# Mutational analysis of a minibinder against a DUF2835 protein

The target is the DUF2835 domain-containing protein from Gilvimarinus.

Target sequence: MVVSLSISPEQLQRWYAGNVRDVLAYARDGRKVRFPVSVLRPHVTHRGVQGHYAIVFDASNRFQKLVKIG

Starting binder sequence: GLSREYRDEYFRAVEDALDQSDLLDSRRARNVRRAFRRLVESEAFLSLSPEEAADRPFEIFYRLSDERQELGLLFVRDEDGNVISLLLVRAQ

The two are predicted to dock like this:
Amino acid sequence: MVVSLSISPEQLQRWYAGNVRDVLAYARDGRKVRFPVSVLRPHVTHRGVQGHYAIVFDASNRFQKLVKIG
Amino acid sequence: GLSREYRDEYFRAVEDALDQSDLLDSRRARNVRRAFRRLVESEAFLSLSPEEAADRPFEIFYRLSDERQELGLLFVRDEDGNVISLLLVRAQ
Repeated sequence: MVVSLSISPEQLQRWYAGNVRDVLAYARDGRKVRFPVSVLRPHVTHRGVQGHYAIVFDASNRFQKLVKIG
Repeated sequence: GLSREYRDEYFRAVEDALDQSDLLDSRRARNVRRAFRRLVESEAFLSLSPEEAADRPFEIFYRLSDERQELGLLFVRDEDGNVISLLLVRAQ
């Protein structure tokens, strides 16, 4: 599943101040996967989280990794 | 069941997602907003589980978009499982 993210630094601050736990990602085909918000942390810059990301999950829809691809 | 406070925060998250995204035109965005308002105002909404409430945006966006766009939904949840933010993204 490839997603285009544009998450502002202000949005991220509100999430972390709100004691967030996870993200549920839904694709149009009905697949869903859950991953902890901490997975985004290595990708945070002064512009927040920007770019195209592959959400990698296995055949049981369990989260494996998040990879920046552009 | 869901609290009335969660209902208000849930609808606000939907409104924020629609306001922050250009993925739907104005007419479709209005139709989606109207559908969500009717959902959250229904008596049945408070009897949903948090997971059932999270599934409704997918059904509404998919049905009302009526385009084969690659749309994805990201729900950010707190420690109690409540949706505190919703992102409408392009997904493949």

All structures and binding changes described here are computational predictions, unconfirmed by measurement.

## 1. F58Y/L71R/L73F

With F58Y/L71R/L73F in the sequence, affinity is predicted to be lower. The mutations add a hydroxyl to binder helix 4 and replace leucines in strand 1 with a charged and an aromatic side chain. Neither this mutant nor the starting design can be placed reliably on the target, so contacts cannot explain the difference. The starting design remains the parent sequence.

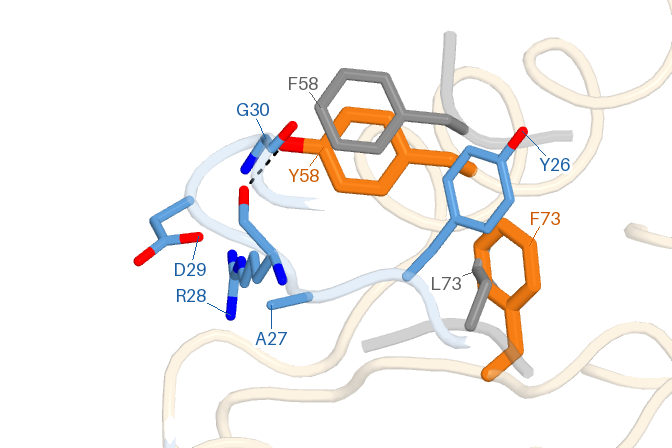
F58Y and L73F near target Tyr26 to Gly30, with old side chains in gray, new ones in orange and target residues in blue. Each close-up shows one of several predicted models, with close polar atoms joined by dashes; only those that persist from model to model count as bonds in the text.

## 2. D78P

The predicted result of D78P is poorer binding. Proline removes a negative charge and a backbone NH from binder strand 1 and may distort it, although the binding mode is too uncertain to confirm this. Asp78 is retained.

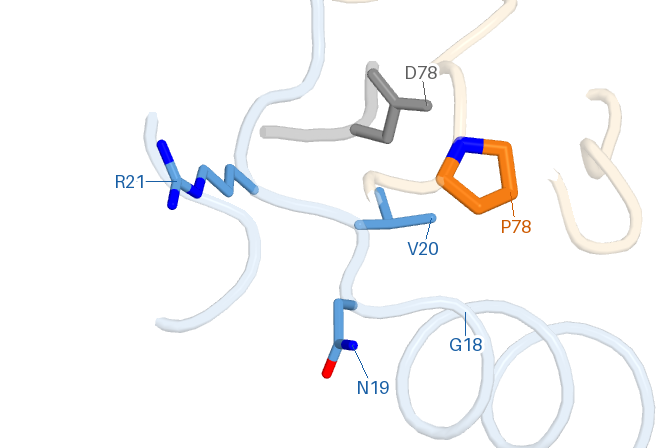
D78P near target Gly18, Asn19, Val20 and Arg21.

## 3. V76I

Modelled binding after V76I is far better than that of the parent sequence. The binder now adopts a well-defined position, with Ile76 of strand 1 resting against target Trp15 and Val20. The extra methylene probably fills this hydrophobic patch more completely than valine can. V76I is carried forward.

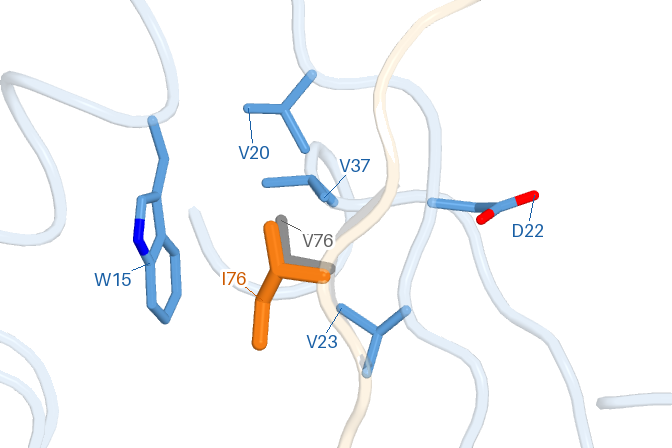
V76I with target Trp15, Val20 and Val23.

## 4. S85I/R90S/Q92W

Once S85I/R90S/Q92W is introduced, affinity is expected to be much lower. In the parent sequence, binder Ser85 lies against target Trp15, while Arg90 and Gln92 form main-chain hydrogen bonds with target Ser4 and Val2. The mutant has no reliable placement. Added bulk at 85 or 92, or the weaker strand preference of serine at 90, could upset the pairing along binder strand 2. The mutations are discarded.

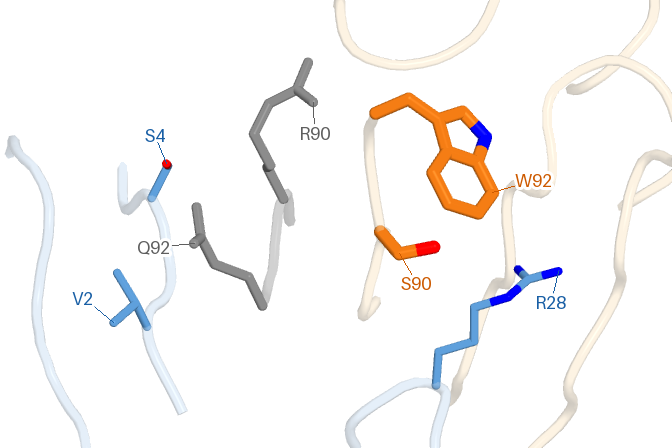
R90S and Q92W overlaid on the parent pose, with target Val2, Ser4 and Arg28.

## 5. S65Q/L71Y/F75Y

For S65Q/L71Y/F75Y, the prediction is much poorer binding. Binder Ser65 and Leu71 originally just graze the target around Arg28, whereas Phe75 pairs with the backbone of target Leu24 and leans on Tyr26. A hydroxyl on this closely engaged ring may be hard to accommodate, but the mutant's orientation is unresolved and no single mutation can be blamed. The parent sequence stands.

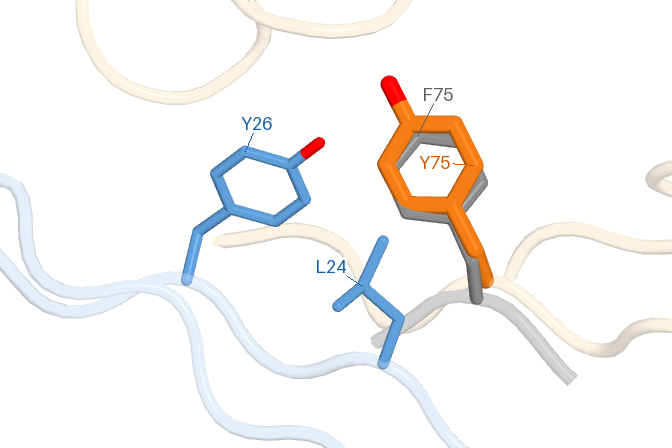
F75Y beside target Leu24 and Tyr26.

## 6. I76R/R77I/D78E

Computed binding after I76R/R77I/D78E is far worse than that of the parent sequence. The mutant no longer docks consistently. It gives up binder Arg77, which forms a salt bridge with target Asp22, and lengthens the peripheral Asp78. It also puts a charge where Ile76 meets target Trp15 and Val20. Burying arginine there would plausibly be costly, though that effect is not isolated. None of the mutations is kept.

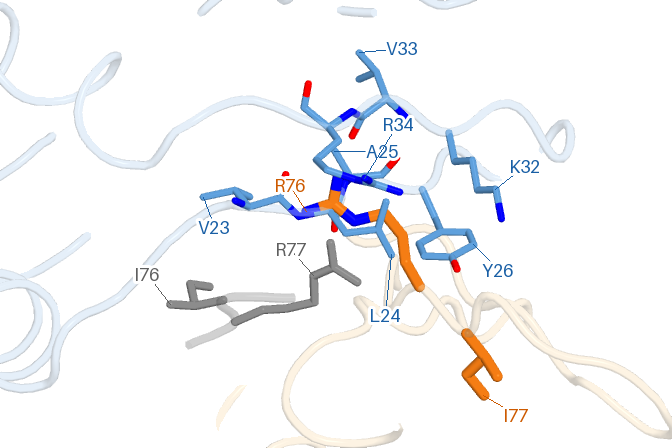
I76R and R77I overlaid on the parent pose, with target Val23 to Tyr26 and Lys32 to Arg34.

## 7. D66E/L74K/R90D

With D66E/L74K/R90D in place, predicted affinity drops sharply, and no dependable complex emerges. Binder Leu74 normally sits against target Val23 and Ala25, a nonpolar surface that should suit lysine poorly. Aspartate, a poor strand former, may also weaken the pairing of position 90 with target Ser4, while binder Asp66 has only marginal contact with target Arg28 to lose. The mutant is set aside.

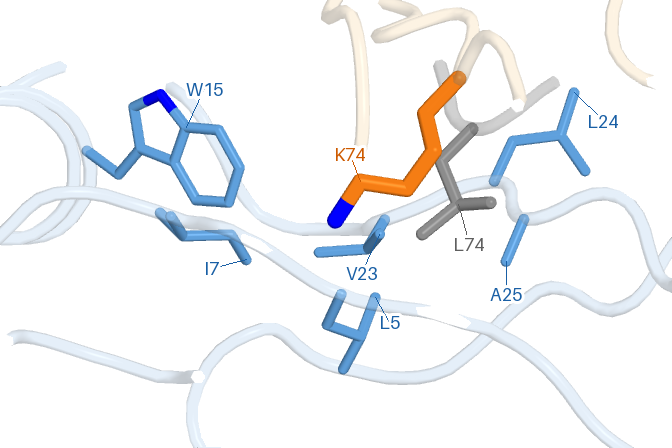
L74K among target Leu5, Ile7, Trp15, Val23 and Ala25.

## 8. D55N/D66R/R68H

The computed outcome of D55N/D66R/R68H is much poorer binding. In the parent sequence, Asp55 of helix 4 hydrogen-bonds to target Tyr26 and forms a salt bridge with target Lys32, an ion pair that neutral asparagine cannot make. Binder loop residues 66 and 68 brush target Arg28, so Arg66 could add repulsion. Both explanations are tentative because the mutant's placement is uncertain. The parent sequence is unchanged.

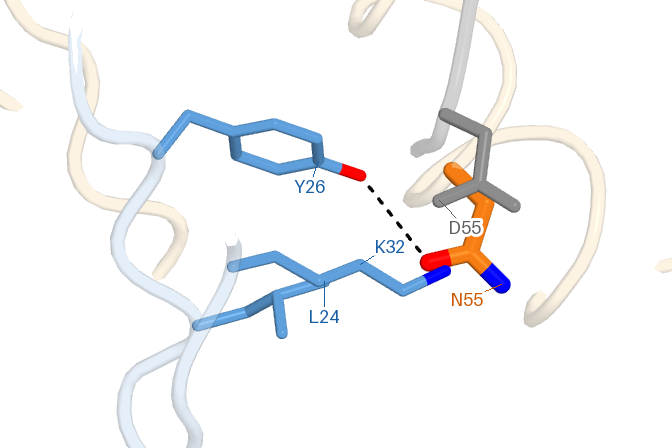
D55N with target Leu24, Tyr26 and Lys32.

## 9. E67P/I76M/R77L

Binding after E67P/I76M/R77L is predicted to be better than that of the parent sequence. Binder Met76 maintains the contact with target Trp15 and Val20. Leu77 keeps the main-chain bonds to target Arg21 and Asp22 and adds packing against Leu24. The salt bridge to Asp22 disappears, but so does the positive charge near target Arg21 and Arg34, which may be a favorable exchange.

Binder positions 67 and 69 lose backbone hydrogen bonds to target Arg28, Glu79 loses its bond to target Arg21, and Glu51 its salt bridge to target Arg34. The gain cannot be assigned to any one mutation, and all three are carried forward.

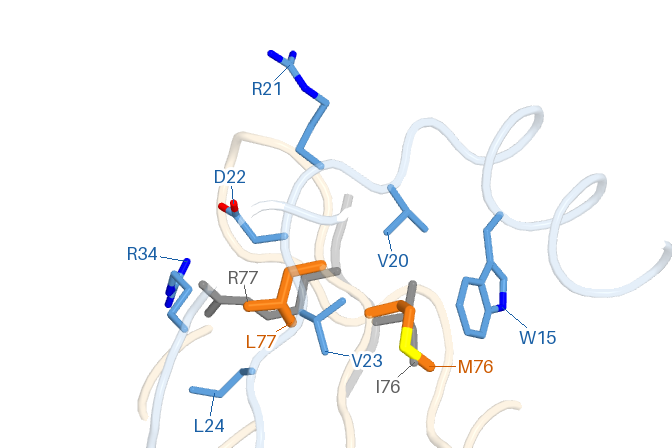
I76M and R77L with target Trp15, Val20 to Leu24, and Arg34.

## 10. V89N

Once V89N is in the sequence, modelled affinity is far lower. Val89 in binder strand 2 fits against target Val3, whereas asparagine only skims Val3 and Ser4. Exchanging a branched hydrocarbon for a polar amide apparently removes important hydrophobic packing. Val89 stays.

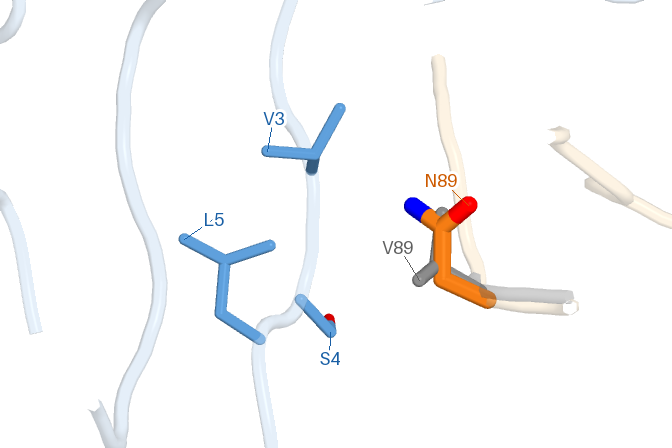
V89N beside target Val3, Ser4 and Leu5.

## 11. E70L/D78Q/L87I

The prediction for E70L/D78Q/L87I is much poorer binding. Binder Glu70 has no persistent target contact and Asp78 only glancing ones, but Leu87 nestles against target Ile7 and Trp15. Isoleucine branches closer to the backbone and may fit this site less well. The mutant has no settled binding mode, however, and the loss of negative charge could also matter. It is not retained.

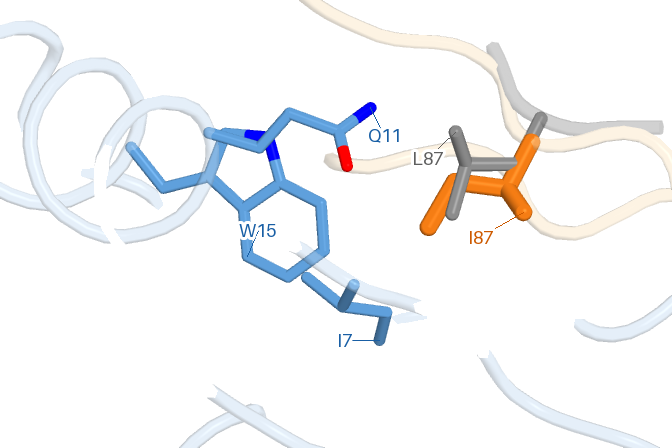
L87I with target Ile7, Gln11 and Trp15.

## 12. A54L

Expected binding after A54L is better than that of the parent sequence. Ala54 in binder helix 4 scarcely reaches target Leu24 and Tyr26. Leucine packs against Leu24, and its backbone hydrogen-bonds to Tyr26. Binder Leu77 loses its own packing with Leu24, so the benefit may come from closer engagement of the helix. A54L is carried forward.

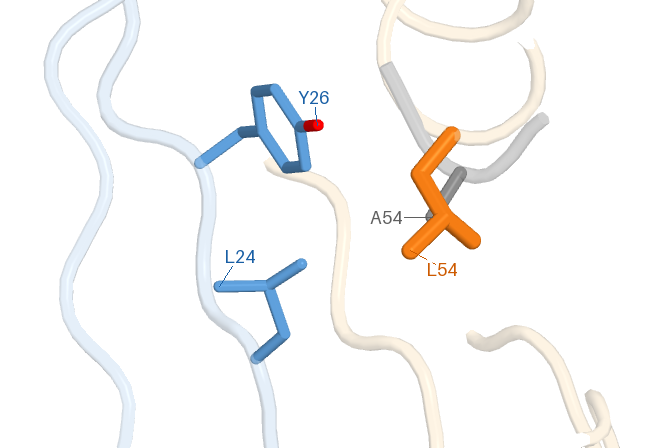
A54L beside target Leu24 and Tyr26.

## 13. L73A

With L73A present, computed affinity is lower. The main-chain hydrogen bond from binder position 73 to target Tyr26 survives, and binder Phe58 even gains contact with target Ala27, so the contacts do not explain the decline. Alanine may support strand 1 less well than leucine. Leu73 is kept.

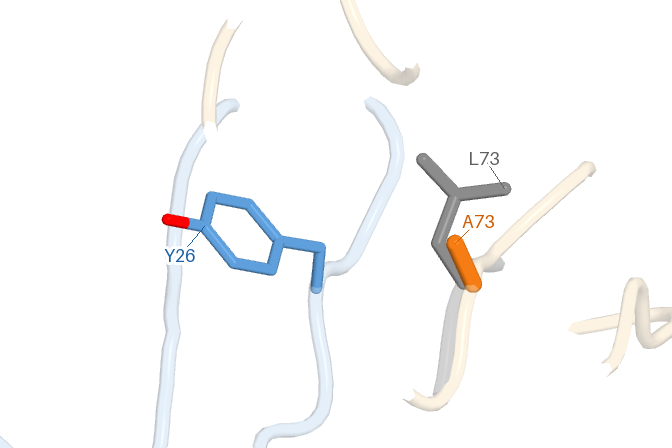
L73A beside target Tyr26.

## 14. L73K/S85F/R90F

The modelled result of L73K/S85F/R90F is much poorer binding, with no clear docking arrangement. In the parent sequence, Leu73 and Arg90 pair with the backbones of target Tyr26 and Ser4, and Ser85 both touches and hydrogen-bonds to target Trp15. Phenylalanine at 85 lacks the hydroxyl and may crowd the indole. The S85I-containing mutant is consistent with this, but neither isolates position 85. The mutations are dropped.

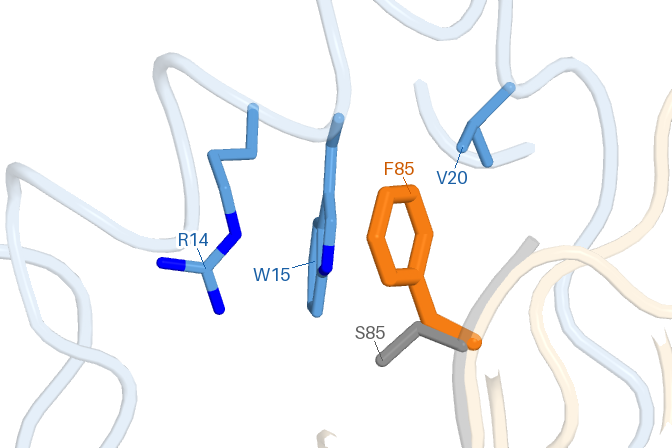
S85F near target Arg14, Trp15 and Val20.

## 15. L54M/L74I/L77A

Predicted binding after L54M/L74I/L77A is far worse than that of the parent sequence. Binder Met54 still meets target Leu24 but loses the hydrogen bond to Tyr26. Ile74 makes only light contact where leucine fits against target Val23 and Ala25, suggesting that shape matters as well as hydrophobicity. Ala77 preserves its main-chain pairing. A new hydrogen bond from binder Tyr62 to the backbone of target Arg28 evidently does not offset the combined changes, and the parent sequence is retained.

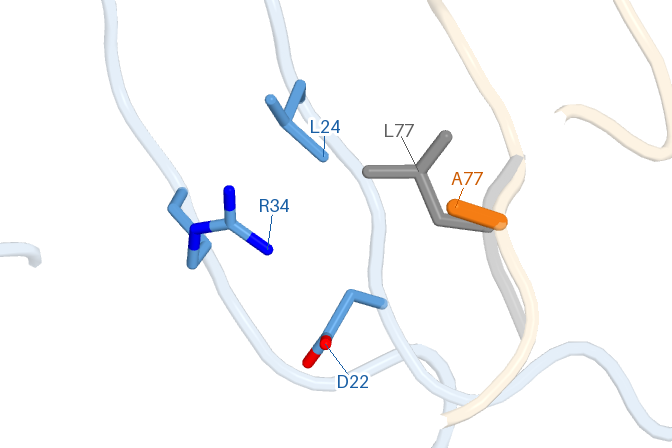
L77A with target Asp22, Leu24 and Arg34.

## 16. A29K/L71F/G72V

Once A29K/L71F/G72V is introduced, affinity is predicted to be higher. Binder Gly72 hardly touches target Tyr26, whereas Val72 packs against target Met1, Val3, Ala25 and Ala27. Lys29 in helix 2 makes no lasting target contact, and Phe71, like leucine, only grazes target Arg28. Valine, which also favors strand structure, is therefore the likeliest contributor, although it is not tested alone. Elsewhere, binder Gln92 gains packing with target Val2, while Leu54 loses its packing with target Leu24 and its bond to Tyr26. All three mutations are kept.

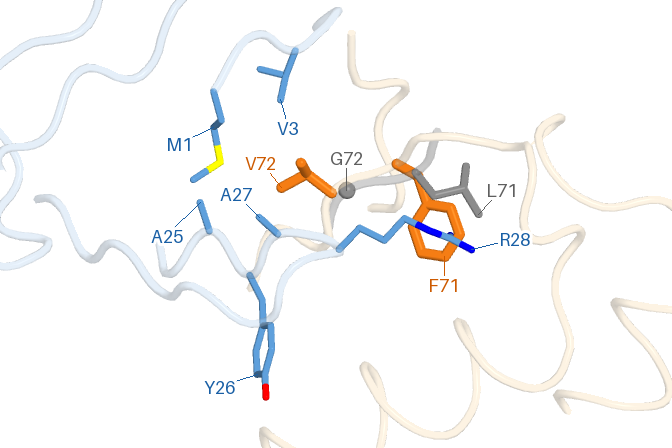
L71F and G72V with target Met1, Val3 and Ala25 to Arg28.

## Final design and target preferences

The best design carries A29K/A54L/E67P/L71F/G72V/V76M/R77L. It has a confidently modelled interface and is predicted to bind far better than the starting design.

Final binder sequence: GLSREYRDEYFRAVEDALDQSDLLDSRRKRNVRRAFRRLVESEAFLSLSPEEALDRPFEIFYRLSDPRQEFVLLFMLDEDGNVISLLLVRAQ

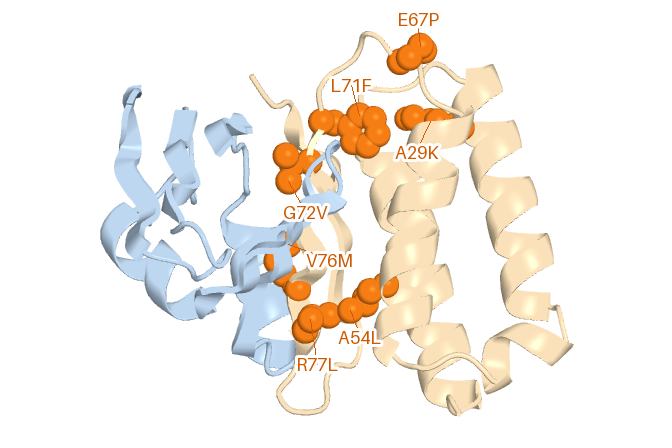
The final complex, with the target in pale blue, the binder in pale orange and side chains that differ from the start as orange spheres.

The predictions favor a binder whose strands pair with those of the target. Binder residues 73, 75 and 77 bond to the target backbone between Arg21 and Tyr26, and residues 90 and 92 to Ser4 and Val2. Well-fitted hydrophobic side chains accompany this pairing: binder Val72, Leu74 and Val89 cover the surface around target Val3, Val23 and Ala25, and Phe75 meets target Leu24 and Tyr26. Around target Trp15, the models prefer isoleucine or methionine at binder position 76, leucine at 87 and a small serine at 85. In helix 4, acidic Asp55 complements target Lys32 and Tyr26, and aromatic Phe58 adds packing.

The predictions disfavor a polar residue such as asparagine at binder position 89, alanine at 73 and proline at 78. Evidence from combined mutations also argues, less directly, against positive charge at 74 or 76, isoleucine at 74 or 87, bulk at 85 and neutralizing Asp55.